The target is an ABM domain-containing protein from Rhizobium.

Target sequence: MSQSLVKITASLTAHPGKAEELRGLLLDMAPHCRAEPGNLRWDVWRDTEMPECYVLDELYRDAEATEAHRRTPHYQAYLAKVPALADRSALILEPVALEE

Starting nanobody binder, numbered sequentially rather than by an antibody scheme: QVQLVESGGGSVQAGGSLRLSCVASGDTDSLNFYGWFRQAPGKEREGVAALFDDLGSTYYADSVKGRFTVSLDNAKNTVYLQMNSLKPEDTALYYCAAFWQYSRGGKPHREKFYWGQGTQVTVSA

All structures and binding effects described here are predicted by computation, not measured in a laboratory.

The first mutant, Phe99→Glu/His109→Ile in the binder's CDR3, is expected to reduce affinity, so the starting design remains the baseline. Originally, Phe99 rests against target Leu79, while His109 only grazes target Ala90 and Leu91. The mutant cannot be placed reliably on the target. A charged carboxylate is plausibly a poor partner for leucine, but the effects of the two mutations cannot be separated.

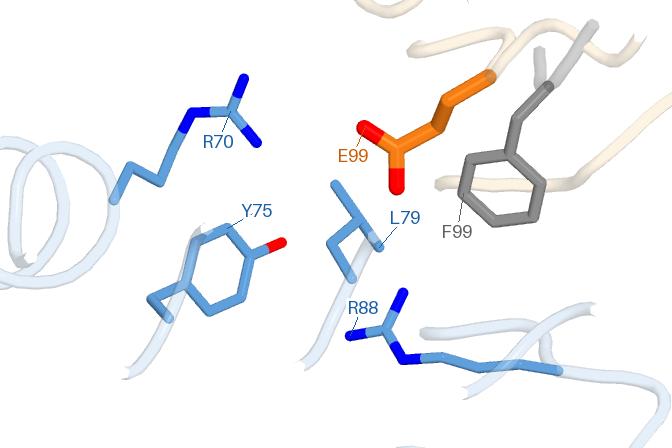
Phe99→Glu, with the old side chain in gray, the new one in orange, and target Arg70, Tyr75, Leu79 and Arg88 in blue. Dashes in these pictures mark polar contacts in a single prediction; only those that persist from model to model count as bonds in the text.

His109→Thr alone is predicted to be beneficial and enters the baseline. In place of histidine's marginal contacts, Thr109 forms a backbone-to-backbone hydrogen bond with target Ile92, and binder Lys112 gains packing against target Ser89. Threonine favors extended conformations, which may help CDR3 align with this target strand.

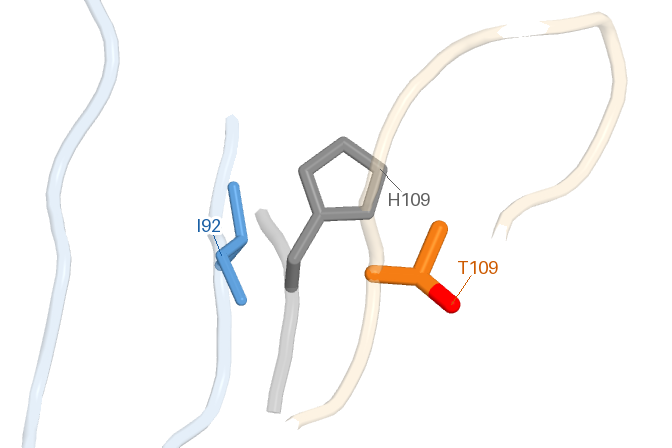
His109→Thr beside target Ile92, with the old binder superimposed on the new pose.

Phe52→Trp/Tyr59→Phe, in CDR2, is predicted to be neutral and is not kept. The larger ring at 52 still meets target Gln76 but trades Leu79 for Ala80, while position 59 loses its hold on that alanine. Binder Pro108 gains contact with target Arg70, so gains and losses may roughly cancel.

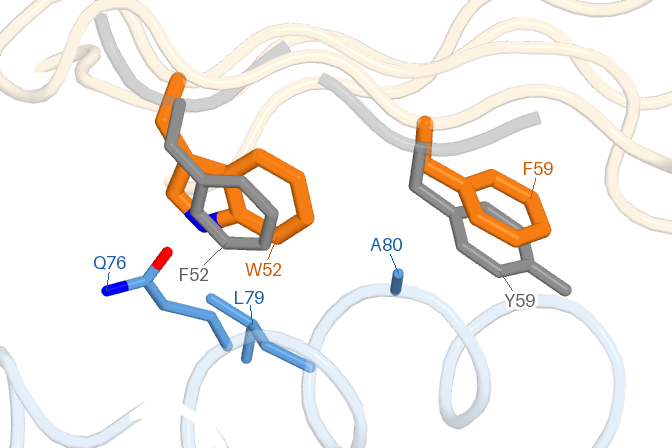
Phe52→Trp/Tyr59→Phe with target Gln76, Leu79 and Ala80.

Phe99→Trp is expected to reduce affinity sharply and is discarded. Phenylalanine packs against target Leu79, whereas tryptophan yields no dependable bound structure. Both are aromatic, so the likely difficulty is the greater bulk of the indole ring in a confined space.

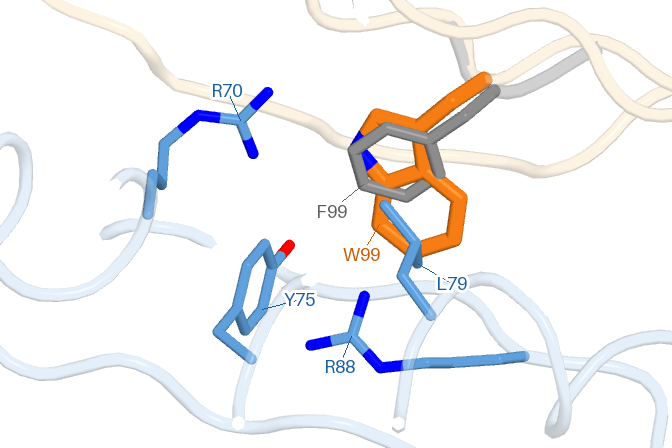
Phe99→Trp with target Arg70, Tyr75, Leu79 and Arg88.

Tyr59→Asn/Lys112→Asp comes out level in the prediction, leaving the baseline unchanged. Packing of Tyr59 on target Ala80 and of Lys112 on target Ser89 fades to light contact, while binder Lys107 gains a salt bridge with target Glu94. Either the weakened contacts matter little or the new ion pair compensates.

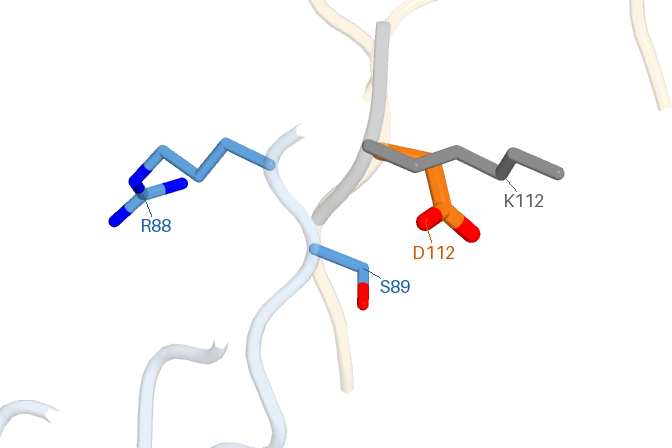
Lys112→Asp with target Arg88 and Ser89.

Phe99→Leu/Glu111→Gln is expected to enhance affinity and becomes the baseline. Leu99 preserves the contact with target Leu79 using a smaller hydrophobic group. Gln111 replaces the salt bridge to target Arg88 with a hydrogen bond and keeps its backbone bond and packing with target Ala90, though not its packing on Ile92. Binder Lys107 gains the bridge to target Glu94, and binder Lys112 loses its packing on target Ser89. A better fit at 99 would agree with the tryptophan result, but neither mutation can be credited alone.

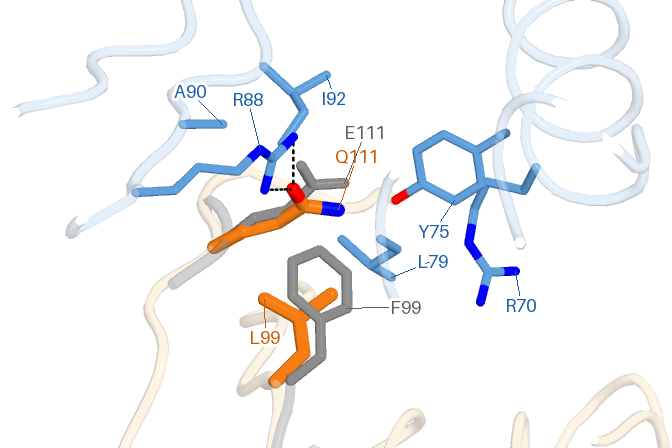
Phe99→Leu/Glu111→Gln with target Leu79, Arg88, Ala90 and Ile92.

Asn32→Ala/Asp54→Trp is predicted to be harmful and is dropped. Position 32, in CDR1, only brushes target Arg70 in either form. Trp54 lies against target Arg70 and Tyr75 and hydrogen-bonds to the arginine's backbone, but gives up the salt bridge that Asp54 makes with it. The bridge from binder Lys107 to target Glu94 also disappears, suggesting that the added packing does not repay the lost ion pairs.

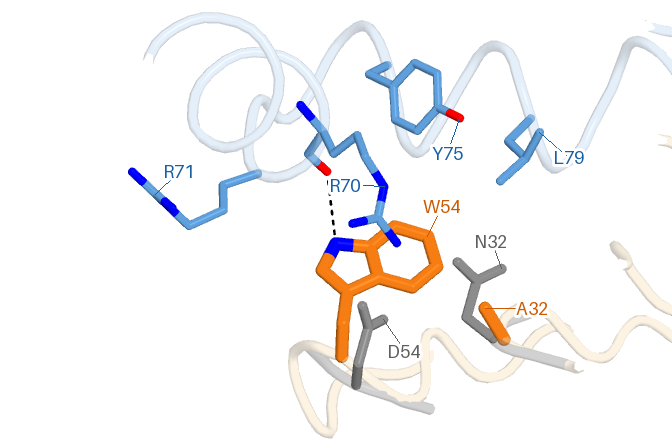
Asn32→Ala/Asp54→Trp with target Arg70, Arg71, Tyr75 and Leu79.

The Ser57→Gly/Arg110→Lys mutant is less likely to bind, by the model, and the baseline stands. Glycine, which has no hydroxyl, loses serine's hydrogen bond to target Gln76. Lysine retains the charge at 110 but only skims target Ala90, Leu91 and Ile92, whereas arginine packs against Leu91. Either loss could contribute.

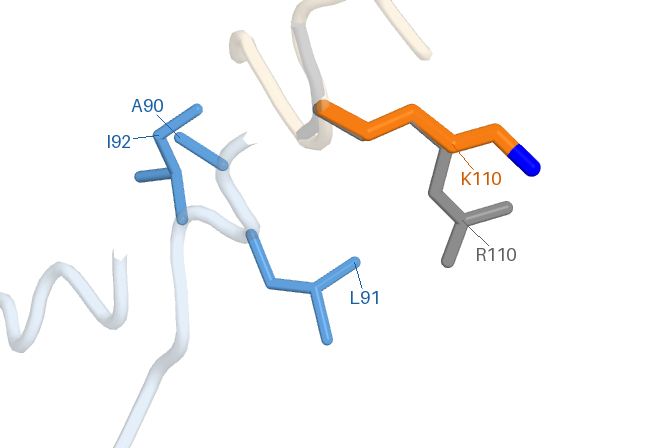
Arg110→Lys with target Ala90, Leu91 and Ile92.

Arg110→Tyr/Phe113→Trp comes out far behind in the prediction and is rejected. In the baseline, Arg110 lies on target Leu91, and Phe113 nestles among target Leu79, Pro83 and Arg88. Tryptophan may overfill that site, but the mutant's placement is too uncertain to show which change is responsible.

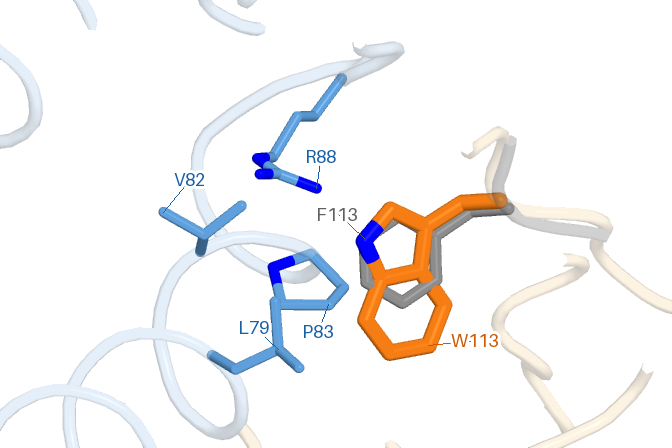
Phe113→Trp with target Leu79, Val82, Pro83 and Arg88.

Gln111→Tyr/Lys112→Gln is predicted to be strongly deleterious and is not retained. No trustworthy complex emerges. Baseline Gln111 hydrogen-bonds to target Arg88 and the backbone of Ala90, while Lys112 has only a glancing contact with that arginine. A bulky ring at 111 may therefore disturb the pairing with the target strand.

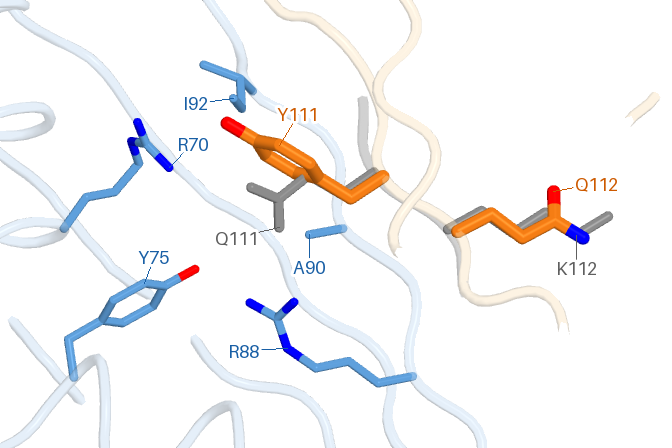
Gln111→Tyr/Lys112→Gln with target Arg70, Tyr75, Arg88, Ala90 and Ile92.

Gln101→Asn/Lys112→Thr comes out ahead in the prediction, and both mutations are carried forward. Position 101 has no consistent contact with the target before or after. Thr112 lightly touches target Arg88 and Ser89, much as lysine touches Arg88. These contacts do not explain the gain.

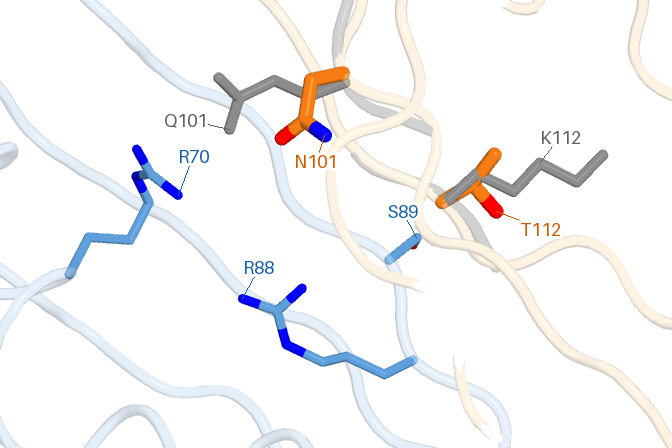
Gln101→Asn/Lys112→Thr with target Arg70, Arg88 and Ser89.

Asp54→Ser/Tyr59→Glu is expected to reduce affinity and is set aside. Uncharged Ser54 cannot maintain the salt bridge to target Arg70, and binder Leu55 also loses its packing on that residue. Glu59 merely grazes target Gln76, Ala77 and Ala80, where tyrosine rests on Ala80. Since other replacements at 59 appear tolerated, the lost bridge is the likelier cause, although a charge at 59 could also be costly.

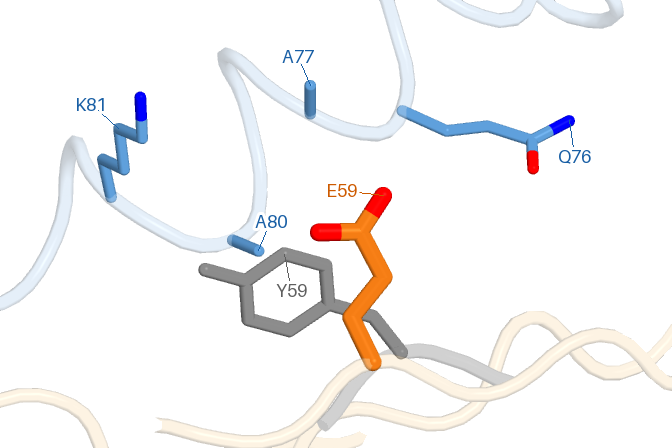
Tyr59→Glu with target Gln76, Ala77, Ala80 and Lys81.

Asp29→Phe/Ser30→Gly, in CDR1, is predicted to be deleterious and is not adopted. Neither position engages the target steadily in either design. The salt bridge between binder Lys107 and target Glu94 is lost, which may reflect an indirect effect, but the mutated sites offer no direct explanation.

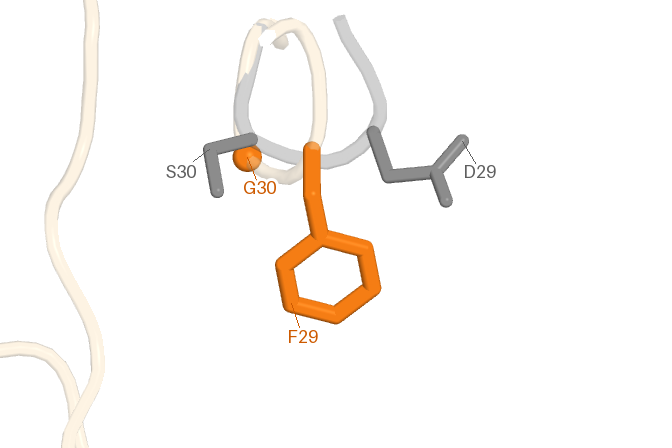
Asp29→Phe/Ser30→Gly, with no target residue near enough to be drawn.

With Phe33→Arg/Pro108→Phe, the nanobody is much less likely to bind, by the model, and the baseline is unchanged. Phe33 covers target Leu79 and Ala80, but arginine keeps only Leu79, and position 108 remains peripheral. Binder Asp54 and Leu55 lose their interactions with target Arg70, and binder Gln111 loses its hydrogen bond to target Arg88. A positive charge on a hydrophobic patch near target arginines could account for this wider disruption, though the ring at 108 may share responsibility.

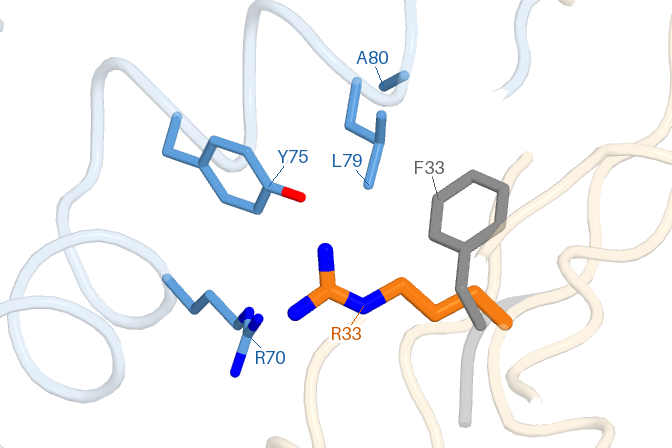
Phe33→Arg with target Arg70, Tyr75, Leu79 and Ala80.

Asn32→Gln/Asp54→Glu comes out behind in the prediction and is dropped. Position 32 still only brushes target Arg70. Glu54 fails to reproduce aspartate's salt bridge with that arginine despite having the same charge, and binder Leu55 loses its packing there too. The bridge thus appears to depend on side-chain length as well as charge.

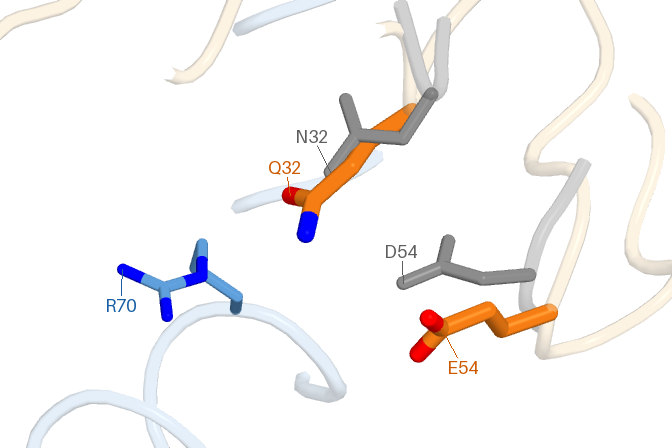
Asn32→Gln/Asp54→Glu with target Arg70.

Ser57→Leu/Phe113→Leu is expected to reduce affinity greatly and is discarded. Leu57 loses the hydrogen bond to target Gln76. Leu113 stays against target Pro83 and gains a backbone-to-backbone bond with Arg88, but lacks the phenyl ring's packing on Leu79 and Arg88. Binder Lys107 also loses its bridge to target Glu94. Hydrophobicity alone may be insufficient at 113, although the change at 57 confounds this reading.

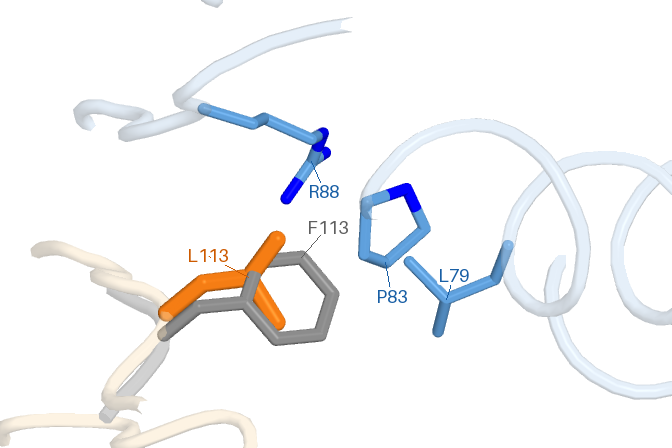
Phe113→Leu with target Leu79, Pro83 and Arg88.

Asn32→His/Phe113→Tyr is predicted to be very harmful and is not kept. His32 loses a faint contact with target Arg70. Tyr113 retains target Pro83 and hydrogen-bonds to the backbone of Leu79, but no longer packs against Leu79 or Arg88. Accommodating the hydroxyl may shift the ring out of its nonpolar seat.

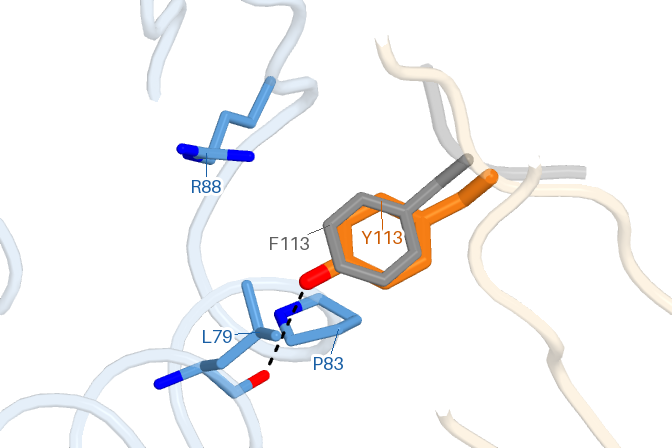
Phe113→Tyr with target Leu79, Pro83 and Arg88.

Phe33→Leu/Leu55→Met falls far behind in the prediction, so the baseline holds. Before mutation, Phe33 lies on target Leu79 and Ala80, and Leu55 on target Arg70, Arg71 and Gln76. Afterward, no binding arrangement can be assigned with confidence. Both replacements are hydrophobic, which suggests that shape matters at one or both sites.

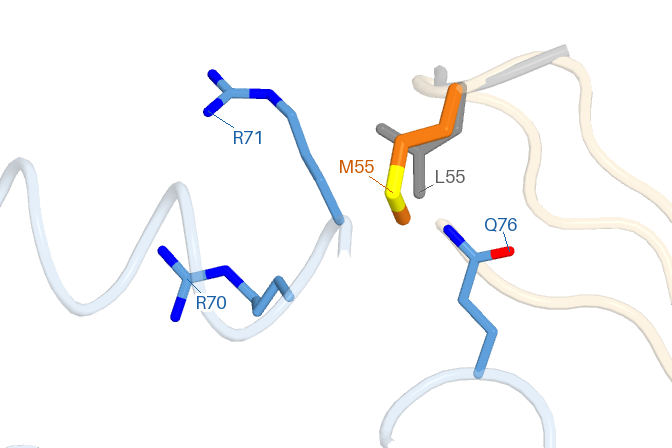
Leu55→Met with target Arg70, Arg71 and Gln76.

Asp53→Trp/Tyr102→Arg is predicted to be helpful and joins the baseline. Neither position 53 in CDR2 nor position 102 in CDR3 has a persistent target contact before or after, so contacts leave the result unexplained. An effect on loop conformation or overall charge is possible.

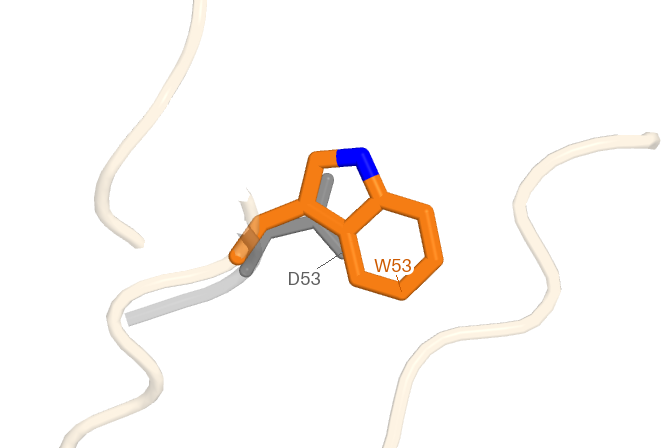
Asp53→Trp, with no target residue close enough to be shown.

This last baseline is the best design overall, carrying Asp53→Trp/Phe99→Leu/Gln101→Asn/Tyr102→Arg/His109→Thr/Glu111→Gln/Lys112→Thr. It comes out far ahead of the starting nanobody in the prediction, and its interface is modelled with confidence.

Final sequence: QVQLVESGGGSVQAGGSLRLSCVASGDTDSLNFYGWFRQAPGKEREGVAALFWDLGSTYYADSVKGRFTVSLDNAKNTVYLQMNSLKPEDTALYYCAALWNRSRGGKPTRQTFYWGQGTQVTVSA

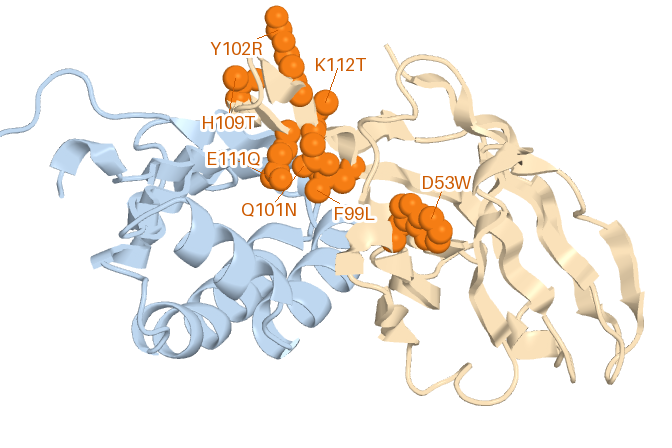
The whole final complex, with the target in pale blue, the binder in pale orange and side chains that differ from the start as orange spheres.

Against this target, the predictions favor closely fitted hydrophobic side chains over the helical patch at Leu79, Ala80 and Pro83. On the binder, that means phenylalanine at 33 and 113 and a moderately sized residue such as leucine at 99. Binder Phe52 and Tyr59 add packing but appear more tolerant of change. In the framework, Phe37 and Trp115 meet target Pro83 and Glu44 pairs with target Lys18, although their importance is untested.

Along the target strand, the favored CDR3 makes backbone hydrogen bonds from Thr109 to target Ile92 and from Gln111 to target Ala90. Binder Gln111 also bonds to target Arg88, binder Arg110 covers target Leu91, and binder Lys107 pairs with target Glu94 in the adjoining loop. In CDR2, the predictions favor the short acidic Asp54 and the aliphatic Leu55 against target Arg70, with the small polar Ser57 bonding to target Gln76.

The clearest thing to avoid is tryptophan at binder position 99. With less certainty, because the evidence comes from paired mutations, the predictions also disfavor charge at 33 or 99, a bulky ring at 111, loss of the hydroxyl at 57, and even conservative replacements of binder Phe33, Asp54 or Phe113.